Biochemist: Our target is a LytR C-terminal domain-containing protein from Sphingomonas sp. HDW15A, and the binder is an antibody Fv, numbered sequentially along each chain.

Target: MTREADSTIHAPLRILNAARVQGIAARTRNLLAAKGIGQADIGNAPARREKSELHYSKLDAERARALARKLPFKVMLVERSGPLTLLVGRNAAP

Starting design: VH: EVQLVQSGAEVKKPGDSLKISCKGSGYTFTNYAIGWVRQKPGKGLEWMGIIAPGNSKTRYSPSSLGQVSISVDKSISTAYLQWSSLKASDTAMYYCARDDDEVDEIYYDTSYAYWGQGTLVTVSS VL: QSVLTQPPSVSAAPGQKVTISCSGSNSNIGALVVSWYQQLPETAPKLLIYETNKRPSGIPDRFSGSKSGTSATLGITGLQTGDEADYYCGTADDSLEATVFGTGTKVTVL

Backbone model:
Amino acid sequence: MTREADSTIHAPLRILNAARVQGIAARTRNLLAAKGIGQADIGNAPARREKSELHYSKLDAERARALARKLPFKVMLVERSGPLTLLVGRNAAP
Amino acid sequence: EVQLVQSGAEVKKPGDSLKISCKGSGYTFTNYAIGWVRQKPGKGLEWMGIIAPGNSKTRYSPSSLGQVSISVDKSISTAYLQWSSLKASDTAMYYCARDDDEVDEIYYDTSYAYWGQGTLVTVSS
Amino acid sequence: QSVLTQPPSVSAAPGQKVTISCSGSNSNIGALVVSWYQQLPETAPKLLIYETNKRPSGIPDRFSGSKSGTSATLGITGLQTGDEADYYCGTADDSLEATVFGTGTKVTVL
């Protein structure tokens, strides 16, 4: 048997600062890494969000639900095409 | 004190080119984006686009894309709005405004605390 | 079709309260922060409210902002004759990838 036949290869998580709070995407990446979620790219969202959003394709639905449970802030799950993307909104800032 | 000073009123004919200006002072010009907002006679405000002066990246509203050009000259802390061929429907008051937050990218979710005095552009045959 | 709809006008006597609604959608107000602007006659707009409910320095607390669902509200208490102006909401719209302004509301002080 091969374990590769039972696994799914997924694009890396993207974590976007949607709060315009310096360092919040990197801090969120570090928090998730401590919980076993590695290999996330960080960047900036083009528009600020009041509430955090987690965008996922159908391929990533289980990853999205599992990720949402690990976050210390509320996220809205939004089905969209493209890579799994966490928009870290104002509700994640202190 | 932060100031945005715009060029003077313009009276033009259809087909004319035009470049209006917005000079920023009292702050580090390259740290804040400049947006352009028009107001046609008797109408409301309409966002046209925004430019990040540090790298000249732009974002346009759908109605402005391909109709007007936004640019900067960093050496004189000045942003520009430019038409290659004016139409009568371009008659409006044009405001520049500065993004409230320091930027290293362009955004479309900004608020504007600092506004120029406006440039009235009248296009008539 | 206006993206953000406001009533054309509201009026009240001095000292009274007015509210101005701004109706949008899930692509704008439902997900994104809202700003409000005052435009006195023959002047540039002035920012009254940013980030939905915050006031810039110098804006008195009789101006307030809030939102619920896809609708935002500006409240003005203690109405004064100097408050006669046009008022605009503003927000981003994810579908347009642009800032949008509301249709505007004229406030008249009776």

How does the antibody sit?

Structural biologist: The structures here are computed, so every effect on binding is a prediction rather than a measurement. In CDR-H3, VH D99, D101 and D109 pair with target R20, the latter two also with R48, while VH Y107 and Y108 lie against target P46. VL D94 pairs with target R49, VL E51 with target R48 and R90, and VL K67 with target E50.

Biochemist: VH S111, in CDR-H3, has no lasting target contact. True or false: with S111N, the antibody binds less well than its parent, the best design so far.

Structural biologist: False; it is predicted to bind about as well, so the parent stays. The asparagine only grazes target R48, and a new backbone hydrogen bond between VH D109 and target P46 brings no evident benefit.

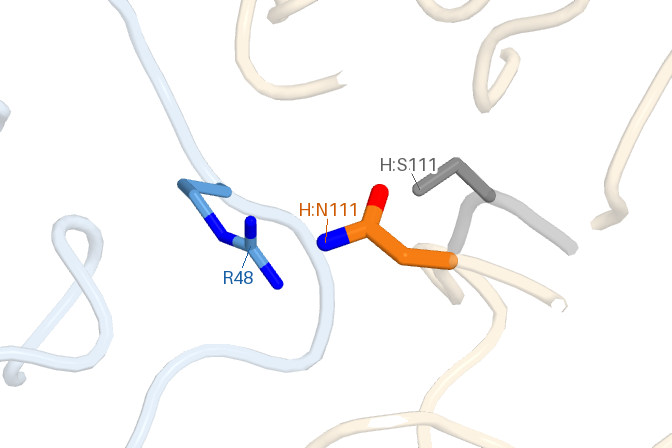
VH S111N beside target R48, with the old side chain gray, the new one orange and the target blue. Dashes in these pictures mark polar contacts in a single prediction; the description keeps to bonds found in a majority of the models.

Biochemist: VH D99 forms a salt bridge with target R20. Does the D99Q variant bind more tightly than the parent?

Structural biologist: No, less tightly, by the prediction. The variant cannot be placed reliably on the target, but losing the charge that complements R20 is a plausible cause.

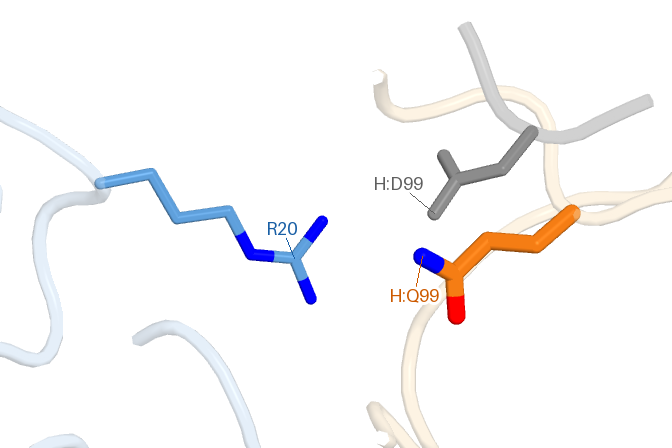
VH D99Q with target R20.

Biochemist: In CDR-H3, VH T110 brushes target R20 and R48, and VH S111 has no steady partner. What does T110D/S111N do to binding?

Structural biologist: It greatly strengthens predicted binding, and this becomes the parent. The VH D110 backbone hydrogen-bonds to target R48, VH N111 rests against that arginine, and VL V33 gains a backbone hydrogen bond with it. Since S111N alone is neutral, T110D seems necessary, alone or in partnership, perhaps by adding negative charge near the arginines.

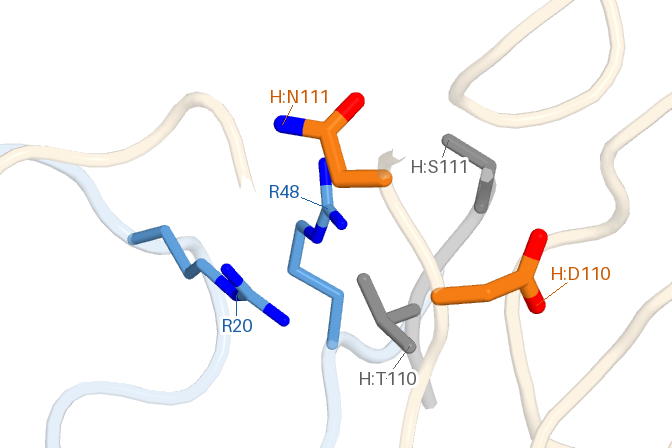
VH T110D/S111N with target R20 and R48.

Biochemist: VL A31, in CDR-L1, scarcely reaches target R49, E50 and E53. What would you expect from A31R?

Structural biologist: Expect stronger binding, probably, and the mutation is carried forward. The arginine forms a salt bridge with target E53 and lies against M76, which apparently outweighs having target R49's like charge nearby.

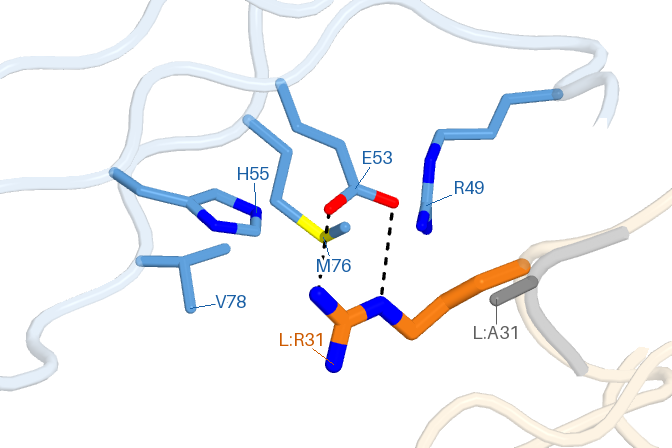
VL A31R with target R49, E53 and M76.

Biochemist: In CDR-H3, VH E105 hydrogen-bonds to target N44, and VH Y108 covers target P46 and A47, bonding backbone to backbone with P46. In CDR-L1, VL L32 leans on target R49. With VH E105T/Y108I and VL L32Q, would the complex be more or less stable?

Structural biologist: Much less stable, as modelled. VH T105 hardly reaches N44, and VH I108 keeps P46 but loses A47. VL Q32 adds a hydrogen bond to R49, yet VH D110 and N111 lose their contacts with target R48. The losses probably add up, though no single mutation can be blamed.

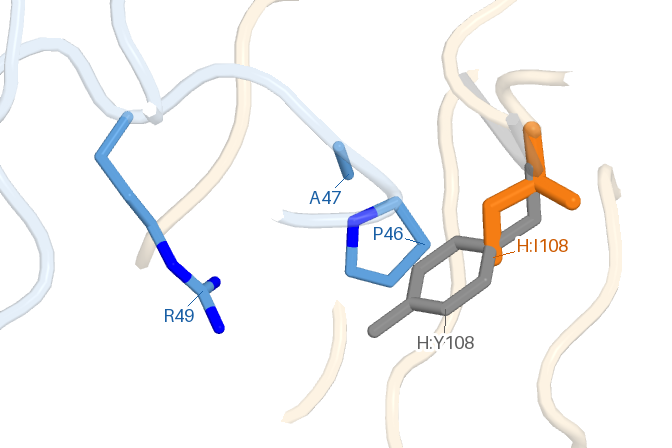
VH Y108I with target P46, A47 and R49.

Biochemist: VH Y107 sits against target R20 and P46. How would you describe the impact of Y107F on binding?

Structural biologist: Negligible, the prediction suggests, so the parent stays. Phenylalanine keeps both contacts, implying that the hydroxyl adds little.

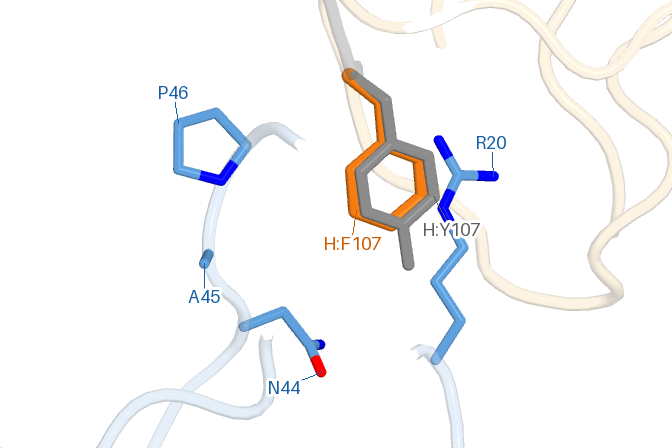
VH Y107F with target R20, N44, A45 and P46.

Biochemist: VH Y108 holds target P46 and A47. VH D109 pairs with target R20 and R48 and bonds to the R48 backbone, while VH N111 rests on R48. True or false: with Y108F/D109N/N111T, the antibody no longer binds as well as the parent.

Structural biologist: True, it is predicted to bind far less well. VH F108 and N109 only skim the target, and VH T111 has no steady contact. New interactions of VH D101 and D110 with target R48 don't compensate. Neutralizing VH D109 is a likely contributor, but this trial doesn't isolate it.

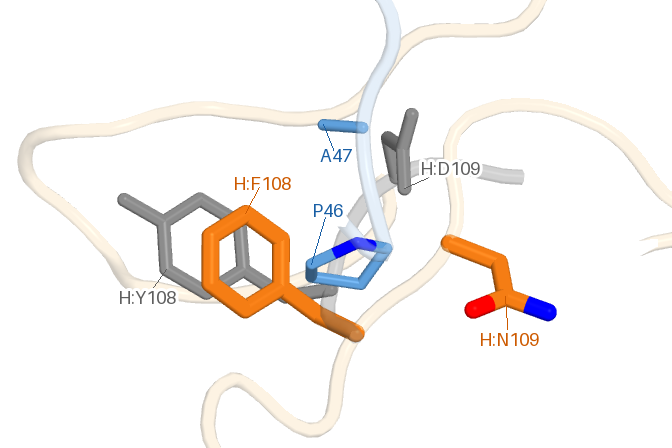
VH Y108F/D109N with target P46 and A47, the parent laid onto the new pose.

Biochemist: VH Y107 contacts target R20 and P46, VL R31 engages target E53 and M76, and VL L32 meets target R49. Does the variant with VH Y107Q and VL R31A/L32Y bind more tightly?

Structural biologist: No, its computed binding is weaker. VH Q107 adds hydrogen bonds to target R20 and the A45 backbone, and VL Y32 reaches target A47. However, the salt bridge to target E53 disappears, as does the one between VL D94 and target R49. Undoing the helpful A31R probably accounts for part of the loss.

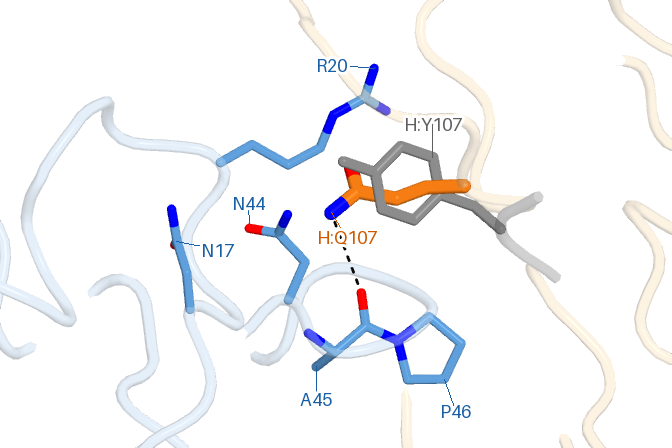
VH Y107Q with target R20, A45 and P46.

Biochemist: VH Y107 still lies on target R20 and P46. VL K54, in CDR-L2, is near the like charge of target R90, and VL D94, in CDR-L3, pairs with target R49. What does VH Y107F with VL K54L/D94E do to binding?

Structural biologist: It strengthens predicted binding, giving a new parent. VH F107 lies across target N44, A45, P46 and R48, VL L54 just brushes R90, and VL E94 keeps the salt bridge. Elsewhere, VH D101 gains a bridge to target R48, while VH D99 loses its bridge to R20 and VH D110 and N111 lose contacts with R48. Less repulsion at R90 and glutamate's longer reach may both help; Y107F alone is neutral.

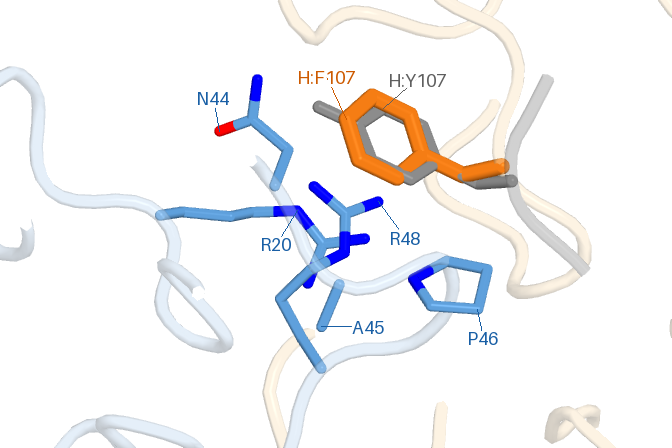
VH Y107F with target R20, N44, A45, P46 and R48.

Biochemist: VL E94 now pairs with target R49. What would you expect from the reversal, E94D?

Structural biologist: Expect weaker binding, likely. Aspartate retains the bridge, but VL L32 loses target A47 and VH E105 loses its hydrogen bond to target N44. Glutamate's extra methylene may let the pair form without pulling other contacts apart.

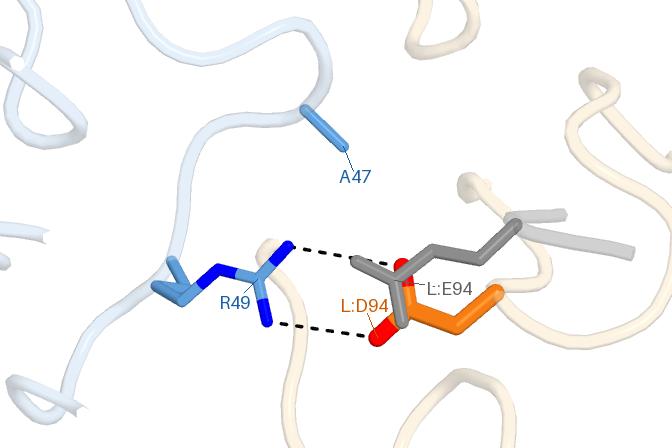
VL E94D with target A47 and R49.

Biochemist: VH A33, in CDR-H1, makes no consistent target contact. If A33L went in, would the complex be more or less stable?

Structural biologist: About equally stable in the prediction, so the parent stays. Leucine doesn't engage the target either, and contacts around target R20 and R48 reshuffle with no apparent net gain.

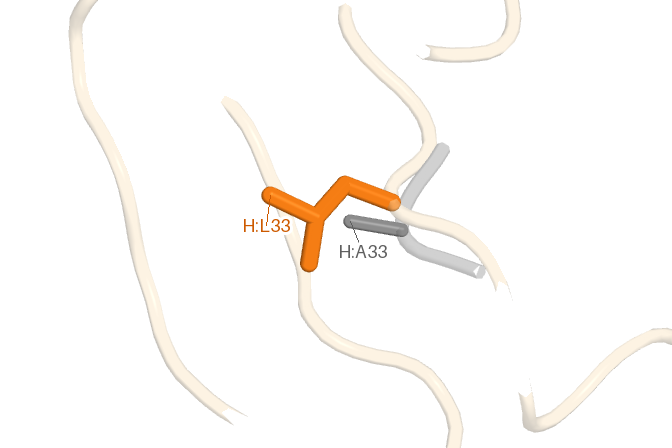
VH A33L, with no target residue close enough to draw.

Biochemist: VH D109 bridges target R20 and R48, touches A47 and bonds to the R48 backbone. How would you describe the impact of D109L?

Structural biologist: Negative for predicted binding, most likely. Leucine maintains none of those contacts, and the bond from VH E105 to target N44 goes too. A hydrocarbon side chain presumably cannot serve a site that calls for charge and a hydrogen-bond acceptor.

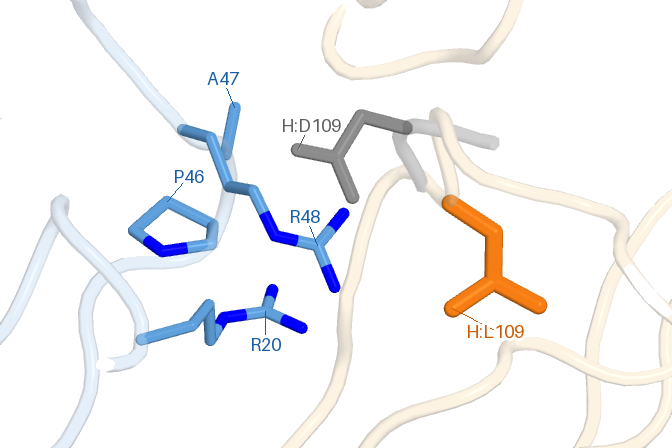
VH D109L with target R20, P46, A47 and R48.

Biochemist: In CDR-L1, VL R31 pairs with target E53, while VL V33 nestles against target R48, R49 and E50, sharing a backbone hydrogen bond with R48. True or false: with R31K/V33R, the antibody binds less well.

Structural biologist: True, far less well by the prediction. No dependable arrangement emerges, so contacts can't explain it. Arginine may be too bulky for the valine's place and repelled by the target's arginines, but the lysine could contribute too.

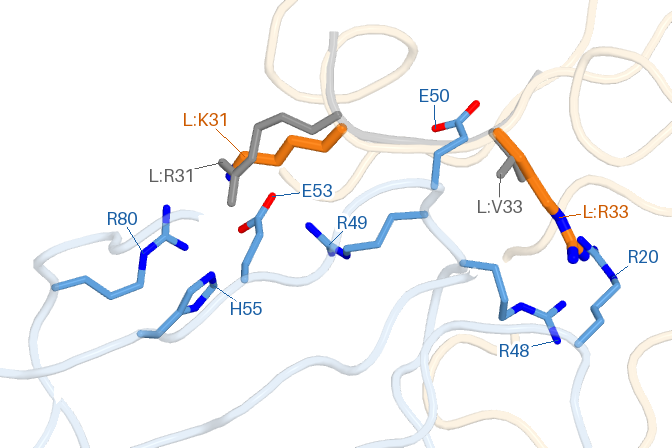
VL R31K/V33R laid onto the parent's pose, with target R48, R49, E50 and E53.

Biochemist: VH N111 now rests on target R20, VL L32 covers target A47 and R49, and VL L54 grazes target R90. Does the variant with VH N111T and VL L32D/L54K bind more tightly?

Structural biologist: No, modelled binding is much weaker, and the variant's placement is uncertain. It may suffer from losing nonpolar contact at VL 32 and restoring positive charge near target R90, though the mutations' effects can't be separated.

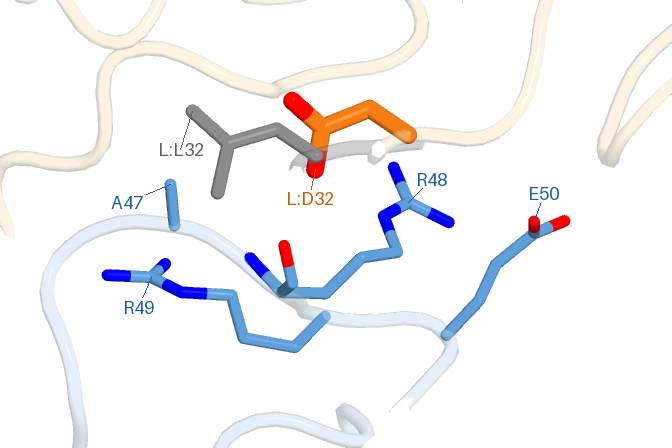
VL L32D with target A47, R48, R49 and E50.

Biochemist: VH Y108 lies on target P46 and A47, VH N111 touches target R20, and VL R31 pairs with target E53 near R49. What does VH Y108G/N111D with VL R31D do to binding?

Structural biologist: It sharply weakens predicted binding, leaving no trustworthy structure to inspect. Glycine removes the ring and may loosen the loop, while aspartate at VL 31 could repel target E53. Both explanations are inferences.

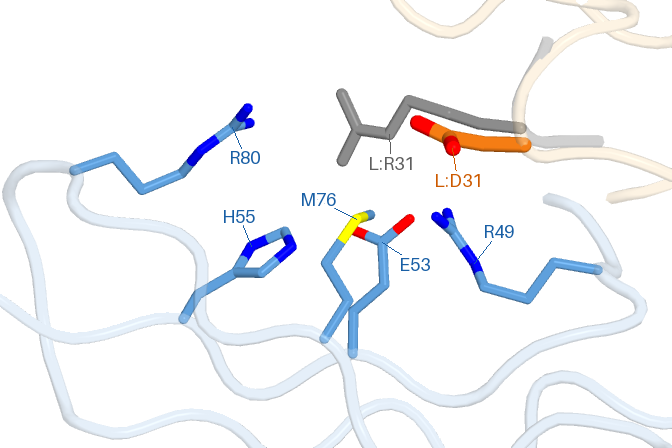
VL R31D laid onto the parent's pose, with target R49, E53 and M76.

Biochemist: Which design comes out best overall?

Structural biologist: The one carrying VH Y107F/T110D/S111N and VL A31R/K54L/D94E. It is predicted to bind far better than the start, with a confidently modelled interface.

Final design: VH: EVQLVQSGAEVKKPGDSLKISCKGSGYTFTNYAIGWVRQKPGKGLEWMGIIAPGNSKTRYSPSSLGQVSISVDKSISTAYLQWSSLKASDTAMYYCARDDDEVDEIFYDDNYAYWGQGTLVTVSS VL: QSVLTQPPSVSAAPGQKVTISCSGSNSNIGRLVVSWYQQLPETAPKLLIYETNLRPSGIPDRFSGSKSGTSATLGITGLQTGDEADYYCGTADESLEATVFGTGTKVTVL

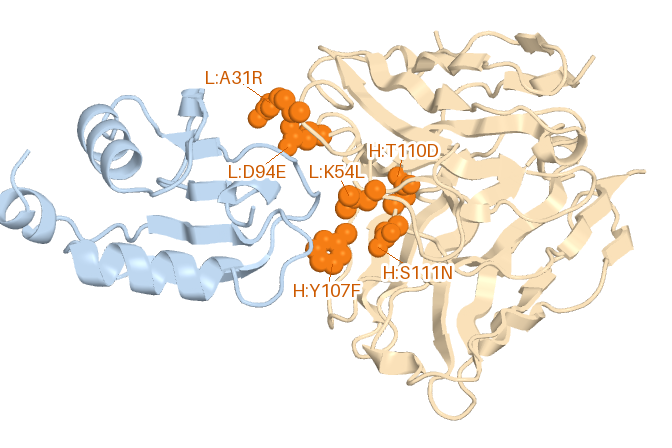
The final complex, with the target pale blue, the binder pale orange and side chains that differ from the start as orange spheres.

Biochemist: So what does this target want from a binder?

Structural biologist: The predictions favor an acidic CDR-H3 facing target R20 and R48: aspartate at VH 109, supported by D99, D101 and the D110/N111 pair. They favor aromatic rings at VH 107 and 108 over target P46, with VH E105 reaching target N44.

On VL, they favor arginine at 31 for target E53, glutamate over aspartate at 94 for target R49, and nonpolar L32 and V33 along target A47 to E50. VL E51 and K67 complement target R90 and E50, and a neutral VL 54 may help.

They disfavor removing the charge at VH 99 or 109. Charged residues at VL 32 or 33, an acid at VL 31 and loss of the VH 108 ring also look worth avoiding, though that evidence comes only from combined mutations.